Reshaping an antibody against a nucleoid-associated protein

A single tyrosine is the only aromatic residue in this site, a mostly helical surface rich in glutamine, methionine and lysine. It belongs to a nucleoid-associated protein from the Microgenomates group, and the binder is an antibody Fv. Every structure and binding outcome here is a computer prediction, not a measurement.

Target sequence: MGLLDGVKQLGDLNQMRKTAQQIQSQLAAERVEVVKQTSKGTLKIVLTGDQKVLEVSLDGVRDYELEAALGEALYKSQMVAASKLQQLSGGMGGLMGGGGQ

Starting Fv: VH: EVQLVESGGGLVQPGGSLRLSCAASGFTSDYDVIHWVRQAPGKGLEWVASINLYSRSTYYADSVKGRFTISADTSKNTAYLQMNSLRAEDTAVYYCARIQLLLLILYGIYWGQGTLVTVSS VL: DIQMTQSPSSLSASVGDRVTITCRASQSIDDVLAWYQQKPGKAPKLLIYSANSLQSGVPSRFSGSRSGTDFTLTISSLQPEDFATYYCQQDLDYRWTFGQGTKVEIK

Backbone model:
Amino acid sequence: MGLLDGVKQLGDLNQMRKTAQQIQSQLAAERVEVVKQTSKGTLKIVLTGDQKVLEVSLDGVRDYELEAALGEALYKSQMVAASKLQQLSGGMGGLMGGGGQ
Amino acid sequence: EVQLVESGGGLVQPGGSLRLSCAASGFTSDYDVIHWVRQAPGKGLEWVASINLYSRSTYYADSVKGRFTISADTSKNTAYLQMNSLRAEDTAVYYCARIQLLLLILYGIYWGQGTLVTVSS
Amino acid sequence: DIQMTQSPSSLSASVGDRVTITCRASQSIDDVLAWYQQKPGKAPKLLIYSANSLQSGVPSRFSGSRSGTDFTLTISSLQPEDFATYYCQQDLDYRWTFGQGTKVEIK
Repeated sequence: MGLLDGVKQLGDLNQMRKTAQQIQSQLAAERVEVVKQTSKGTLKIVLTGDQKVLEVSLDGVRDYELEAALGEALYKSQMVAASKLQQLSGGMGGLMGGGGQ
Repeated sequence: EVQLVESGGGLVQPGGSLRLSCAASGFTSDYDVIHWVRQAPGKGLEWVASINLYSRSTYYADSVKGRFTISADTSKNTAYLQMNSLRAEDTAVYYCARIQLLLLILYGIYWGQGTLVTVSS
Repeated sequence: DIQMTQSPSSLSASVGDRVTITCRASQSIDDVLAWYQQKPGKAPKLLIYSANSLQSGVPSRFSGSRSGTDFTLTISSLQPEDFATYYCQQDLDYRWTFGQGTKVEIK
């Protein structure tokens, strides 16, 4: 059962938003980590389950400018993806009432 | 449904300060992006500032940089625009707007009703 | 920064006319563009999001389209309540930009 089908099973637009927030919160609590040995040192990248940047570091030293830049890139990518899915799904974003009332 | 209510507008002399508030109710997220947009009398819409609630990164239009500060208190579901060193050209209706994106697919953009700031001697 | 160039700045039209308003983005914004209607003394009202998606409650005479970085708002048969100012807005990044606006007036 896909994500959209699961939301529709709840049968209430407000409940759909509540369920989406709960899933988002659960994903935000998850951590995924990549540690890679490179010619420049030990690279570490940590993201949340909902694709927010928590850490980019080399040999234990965080690069806050790179963390911010990657975060901005992910945000733009997510906005493009949302736009495409709303066009294809026939207005799931409209079910959330975007800009409406 | 997200609802936004701006407050804190009023009449102020040049060089003065005001703090605008944008209170949100409904289904808000600590991952939303909040924007302030202003409109001078008879003019178009001008973006002023934004804040990403998760990263706390802030962004400013050149016309207000160094004078205005955007902030948010997520425990109160409220964003703020601190406006210092106000000038006559800052006279405008100030709107707050909120972008919500959940699970990469549930997109919403919401606007408040606006609050008037008049900077005049 | 992404610049939005909107044209025309104003137009006069009669009820029943087909009206076209255009915006050009200075760089790719994909489909991440909104159109707003604003009447005097009111907040902007969202008409179109994601370039061509009609907001709930907006009449079907409004439509949006994209060709590359060129975006178009079309009103297929202008109605008396459509006399307003229209804005395009890129929503791709944290630094929003708006077109200059198009005032649609009754002829």

Binder residues are labelled HC (heavy chain) or LC (light chain), and unlabelled residues are the target's. Numbering runs sequentially along each chain, not by an antibody scheme.

At the start, the tyrosine, Tyr75, lies against HC Val33 and LC Tyr94. The light chain follows the same helix from Glu72 to Gln87, while the leucine-rich CDR-H3 reaches both this helix and the one bearing Ala20 and Gln24. Each candidate is built on the running best, initially the starting Fv, and compared with it.

I'd call HC Y107F + LC Y94G a heavy loser for predicted binding. HC Tyr107 had rested on Met79 and Gln86, and LC Tyr94 on Glu72 and Tyr75, but the candidate has no reliable pose. Phenylalanine removes only a hydroxyl, whereas glycine removes a whole ring and loosens CDR-L3. That makes the glycine the likelier cause, though the two are not separated.

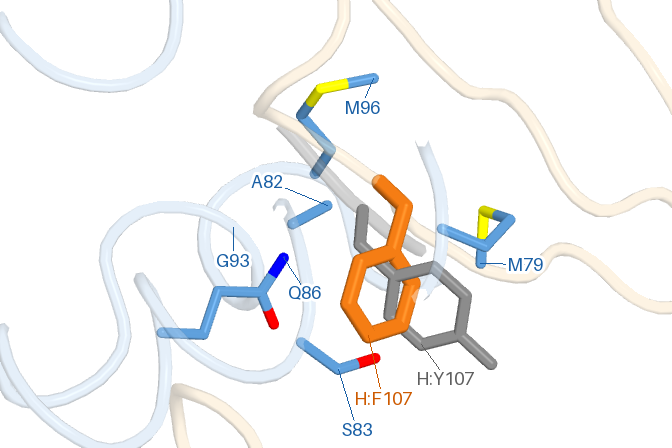
HC Y107F near Met79, Gln86 and Met96, with the old side chain gray, the new one orange and target residues blue. Throughout, dashed lines are the polar contacts of just the one model drawn; some don't hold up in repeat predictions, and the text doesn't count them.

If HC Y59R + HC L102T were made, binding would probably be badly compromised. HC Tyr59 had packed against Glu72 and hydrogen-bonded to it, while HC Leu102 covered Ala20, Gln21 and Gln24. No dependable pose remains. Arginine could in principle pair with Glu72, but it lacks the ring, and threonine may be too short to cover the helix.

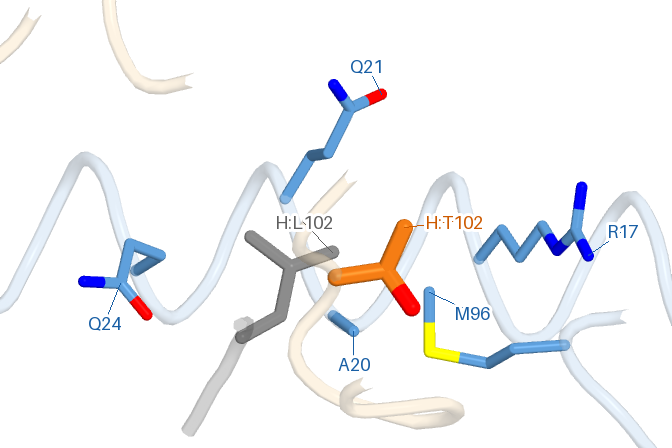
HC L102T overlaid on the earlier design's pose, beside Ala20, Gln21 and Gln24.

Per the model, binding after HC S29N + HC Y110R moves neither up nor down. HC Ser29 only grazed Gln21, and asparagine finds no steady partner. HC Tyr110 had hydrogen-bonded to Arg17 and the Met96 backbone, whereas arginine simply rests on Gly100. New packing by HC Leu101 on Tyr75 and Met79 and by HC Ile105 on Ala81 may offset the loss. The starting Fv remains the running best.

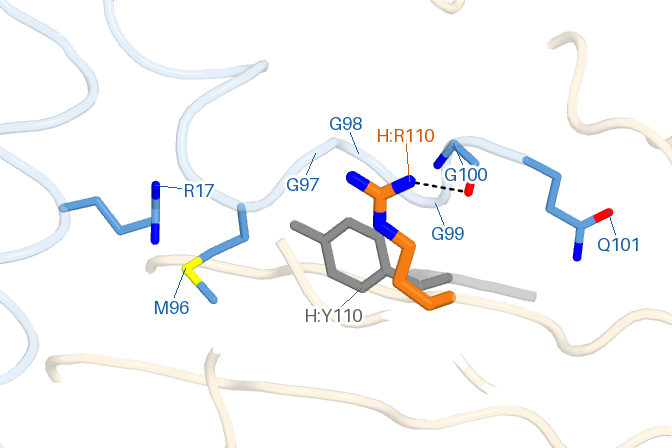
HC Y110R with Arg17 and the stretch from Met96 to Gln101.

I'd call HC L104G a predicted winner for binding the target. The leucine had packed against Gln78, and glycine only brushes Gln78 and Ala81. Meanwhile HC Leu101 gains Tyr75 and Met79, although HC Leu102 leaves Gln21 and HC Leu106 leaves Met92. Less bulk and a more flexible backbone plausibly let CDR-H3 settle better against the helix. This candidate becomes the running best.

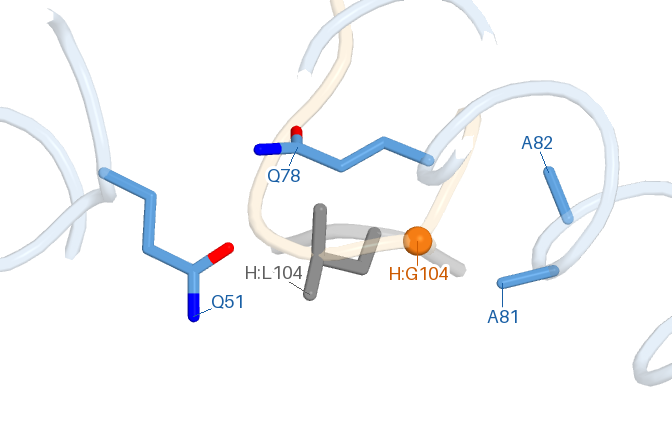
HC L104G beside Gln78, Ala81 and Ala82.

If HC L103N + LC Y49S were made, binding would probably suffer severely. In the running best, HC Leu103 just reaches Leu27 and LC Tyr49 packs on Gln86. The candidate yields no trustworthy pose, which is more than these modest contacts explain. A polar amide may sit poorly in the hydrophobic loop, or serine may be too small to support its neighbours.

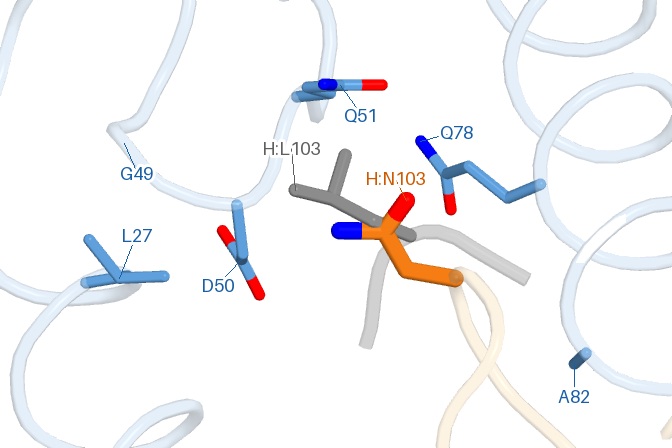
HC L103N with Leu27, Gln78 and Ala82.

Per the model, binding after HC Y54F + LC D31F moves downward. HC Phe54 keeps the tyrosine's contact with Lys52 and adds Thr48, Val53 and Leu54. LC Phe31 still touches Gln87, but loses the aspartate's hydrogen bond to it and its salt bridge with Lys84. The likely lesson is that extra packing does not repay the loss of well-matched polar partners.

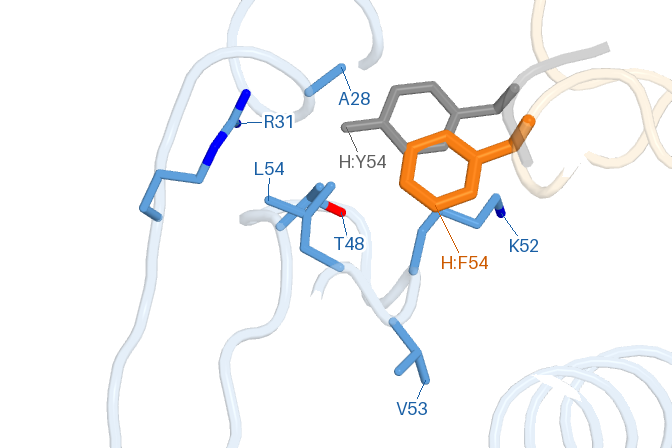
HC Y54F among Thr48, Lys52, Val53 and Leu54.

I'd call HC Y107W + LC Y49N a winner for modelled binding. In the running best, HC Tyr107 merely skims Arg17, while tryptophan packs on Met16, Arg17 and Met92. A broad indole suits flexible methionines and the long stem of an arginine. LC Asn49 keeps the contact with Gln86. Elsewhere, HC Tyr31 gains a hydrogen bond to Ser25, HC Phe27 reaches Lys18 and HC Tyr54 reaches Ala28, while HC Leu101 leaves Tyr75 and Gln78. The contacts point to the tryptophan without isolating it, and both changes enter the running best.

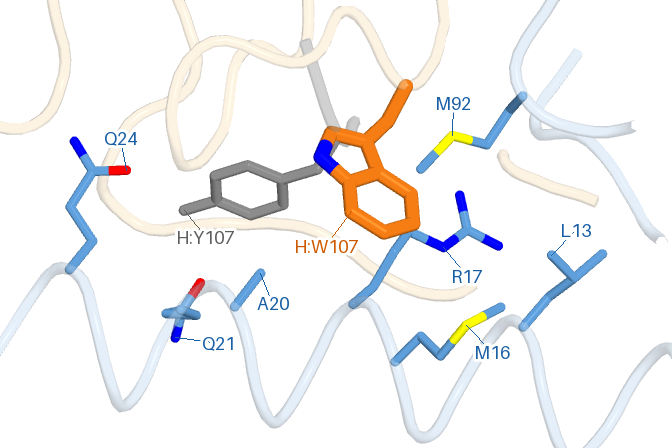
HC Y107W with Met16, Arg17, Ala20 and Met92.

If LC S50E were made, binding would probably be compromised. Glutamate repeats the serine's contacts, hydrogen-bonding to Ser83, packing on Ser83 and Gln86, and keeping a backbone hydrogen bond to Gln87. Nearby LC Asn52 loses its hold on Gln87. The contacts explain little, but a larger, charged group may be costly to bury among neutral partners.

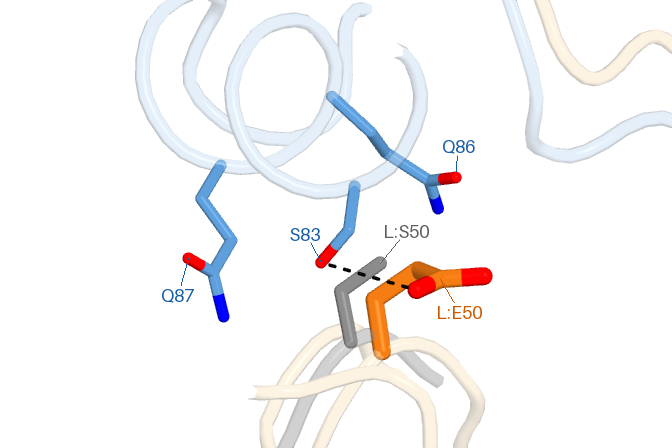
LC S50E facing Ser83, Gln86 and Gln87.

Per the model, binding after LC N52S stays about level. Asparagine had packed on Gln87, which the shorter serine hardly reaches. That contact appears dispensable, so its loss probably does not explain the previous candidate's decline either. The running best keeps asparagine.

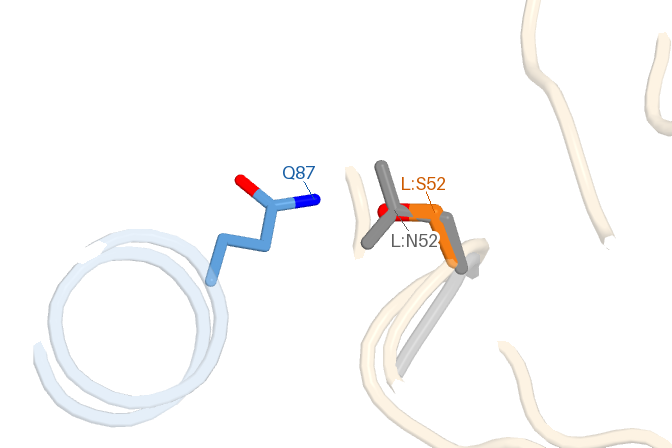
LC N52S next to Gln87.

I'd call LC Q55V + LC D91W neutral for predicted binding. LC Gln55 had only a faint contact with Gln101, and valine has no lasting one. LC Trp91 packs on Met79 and Ser83, where aspartate barely reached Met79, but HC Ile99 loses Met79 in turn. One hydrophobic partner seems to replace another, and neither change is kept.

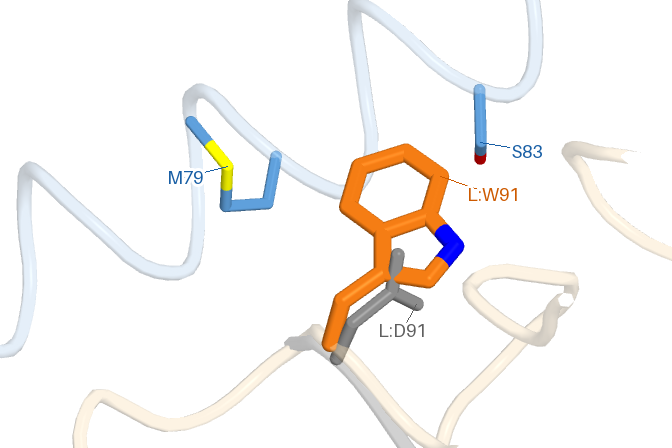
LC D91W beside Met79 and Ser83.

If HC W107I + LC N49H were made, binding would probably weaken. Isoleucine touches Arg17, Ala20 and Gln21 but gives up the tryptophan's Met16 and Met92. Histidine leaves Gln86 and just grazes Met79. The pose shifts, with HC Phe27 losing Arg17 and Lys18 and HC Tyr31 losing Gln24, and gains such as a hydrogen bond from HC Gln100 to Gln24 evidently fall short. This fits a need for a broad ring at HC 107, though the histidine may share responsibility.

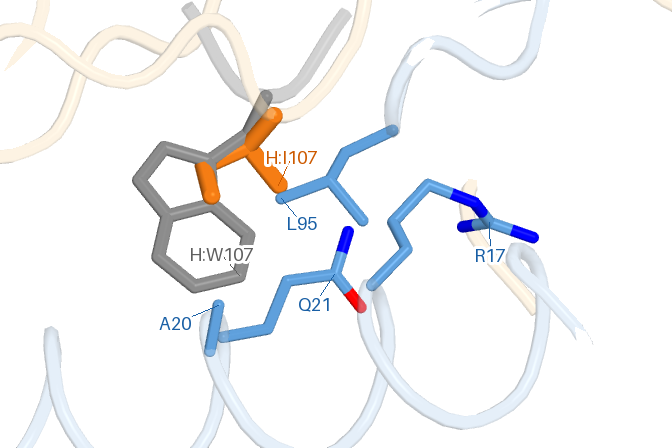
HC W107I near Arg17, Ala20 and Gln21, with the old binder overlaid on the new pose.

Per the model, binding after HC G104I + LC D93V moves sharply downward. HC Gly104 had lain lightly against Ala82 and Leu85, and LC Asp93 had formed a salt bridge with Lys76. No convincing pose emerges. Isoleucine restores bulk where removing it helped, and valine cannot balance the lysine's charge, so either could do the damage.

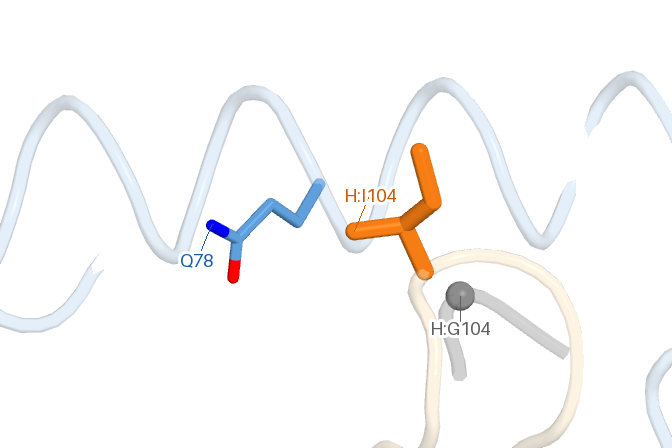
HC G104I beside Gln78.

I'd call HC N52D + LC R95Y a winner in the binding prediction. Neither original residue had a steady target contact. HC Asp52 now comes just within reach of Lys52, a suitable partner for its charge, while LC Tyr95 packs on Glu72 and hydrogen-bonds to it. Arginine looks like the natural match for glutamate, yet here it is the tyrosine that engages it. Credit cannot be divided, and both changes join the running best.

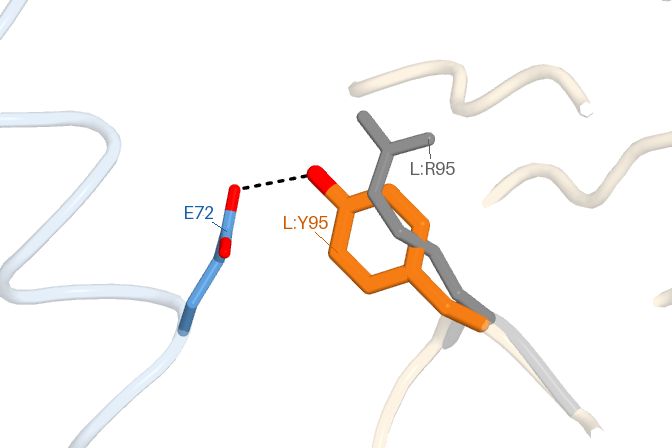
LC R95Y with Glu72.

If HC F27L + HC L102Y were made, binding would probably be about the same. HC Leu27 keeps Arg17 and Lys18, adds Asn14, and swaps packing on Gln21 for a backbone hydrogen bond. HC Tyr102 keeps Gln21 and Gln24, adds Arg17 and Ala20, and hydrogen-bonds to Gln21. However, HC Leu103 loses packing on Gln24 and LC Tyr95 on Glu72. Gains and losses seem to cancel, and the running best stands.

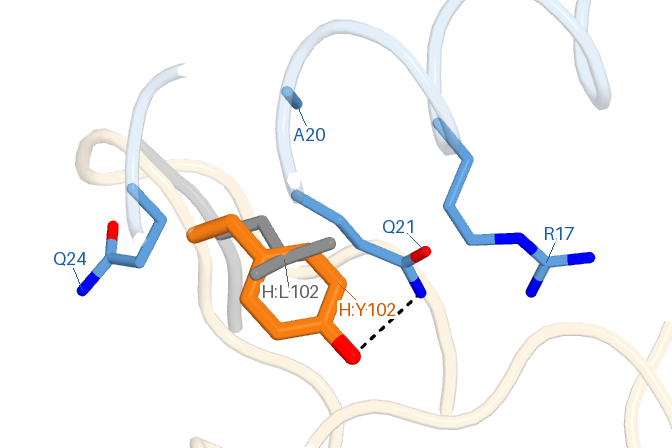
HC L102Y along Arg17, Ala20, Gln21 and Gln24.

Per the model, binding after HC L103I + LC V32S falls steeply. HC Leu103 had nestled among Ala20, Ile23 and Gln24, with a backbone hydrogen bond to Gln24, and LC Val32 had covered Met79 and Val80. The Fv now adopts a different pose, in which isoleucine only skims Ala82 and Leu85 and serine hydrogen-bonds to Lys18. Branching near the backbone may spoil the loop's fit, and a hydroxyl is poor cover for a hydrophobic patch.

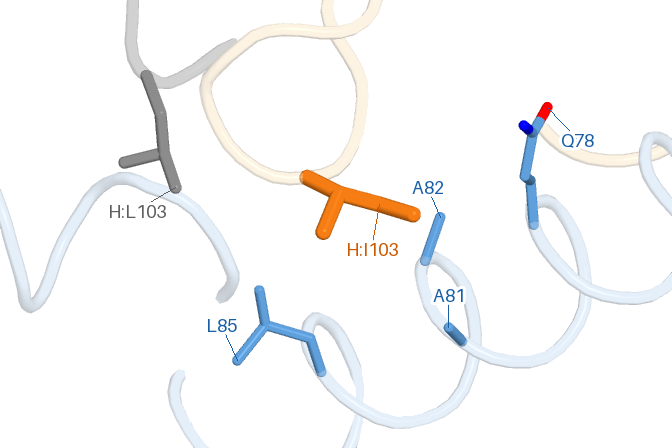
HC L103I near Ala82 and Leu85, with the old binder overlaid on the new pose.

I'd call HC L101F + LC D93Q a major loser for computed binding. Phenylalanine packs on Tyr75 and Met79, where leucine made only light contacts, but LC Gln93 gives up the Lys76 salt bridge and scarcely reaches Tyr75. As the pose shifts, HC Val33 loses Tyr75, HC Gln100 loses its hydrogen bond to Arg17, and LC Asn49 loses Gln86. The ring may crowd the interface, or the missing charge may let it slide.

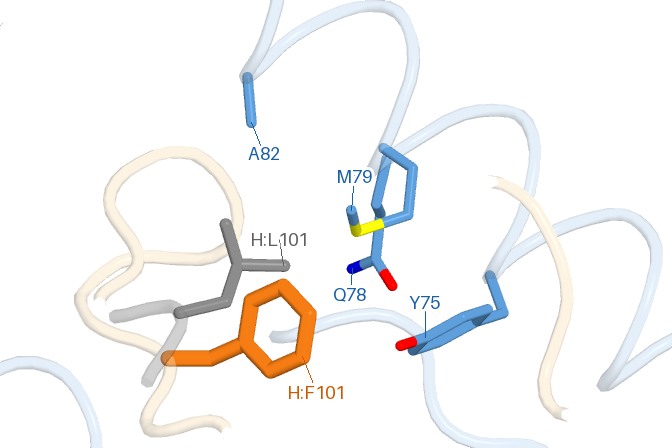
HC L101F with Tyr75, Gln78, Met79 and Ala82.

If HC T28K + LC L92Q were made, binding would probably be greatly compromised. HC Thr28 had only brushed Gln21, while LC Leu92 packed against Lys76, and the candidate has no credible pose. Lysine could bring unwelcome charge near Arg17 and Lys18, and glutamine may cover the stem of Lys76 less well than leucine. Neither explanation is tested alone.

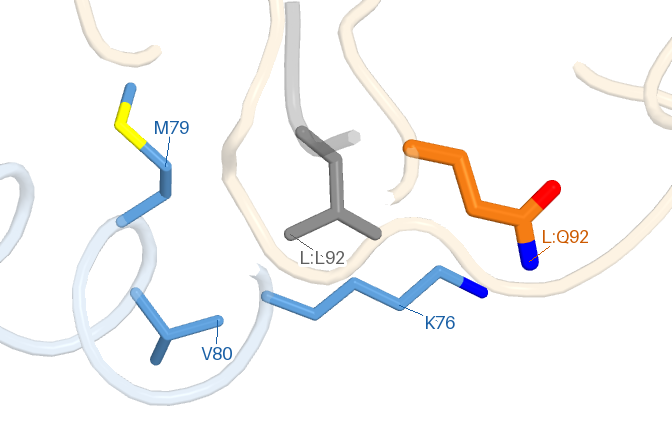
LC L92Q overlaid on the earlier design's pose, near Lys76, Met79 and Val80.

The best design overall carries HC N52D + HC L104G + HC Y107W + LC Y49N + LC R95Y. It is predicted to bind far better than the starting Fv, and its interface is modelled with confidence.

Final Fv: VH: EVQLVESGGGLVQPGGSLRLSCAASGFTSDYDVIHWVRQAPGKGLEWVASIDLYSRSTYYADSVKGRFTISADTSKNTAYLQMNSLRAEDTAVYYCARIQLLLGILWGIYWGQGTLVTVSS VL: DIQMTQSPSSLSASVGDRVTITCRASQSIDDVLAWYQQKPGKAPKLLINSANSLQSGVPSRFSGSRSGTDFTLTISSLQPEDFATYYCQQDLDYYWTFGQGTKVEIK

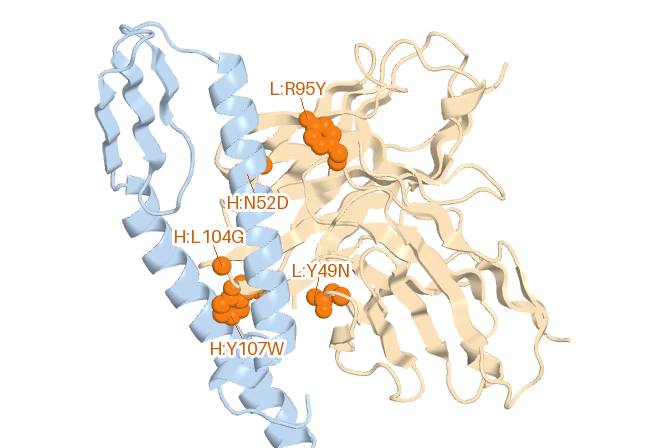
The whole final complex, with the target pale blue, the binder pale orange and side chains that differ from the start as orange spheres.

Against this target, the predictions favor a CDR-H3 that is hydrophobic but has room to bend. That means glycine at HC 104, the only gain traced to a single change, along with leucine at HC 103 against Ala20, Ile23 and Gln24, and tryptophan at HC 107 against Met16, Arg17 and Met92. Around Glu72 and Tyr75 they favor tyrosines at HC 59, LC 94 and LC 95. The lysines are best met by aspartates, LC 30 and LC 31 for Lys84 and LC 93 for Lys76, with LC Leu92 and LC Val32 covering the neighbouring hydrophobic surface. LC 50 suits a small, neutral hydrogen-bonding residue facing Ser83.

The predictions argue against bulk at HC 104, glutamate at LC 50, removing the salt-bridging aspartates, and making the hydrophobic contact residues polar, although most of these warnings rest on paired changes. Larger rings at LC 91, HC 101 and HC 102 add local contacts without a predicted gain for their candidates, so a new contact is best weighed against whatever is lost around it.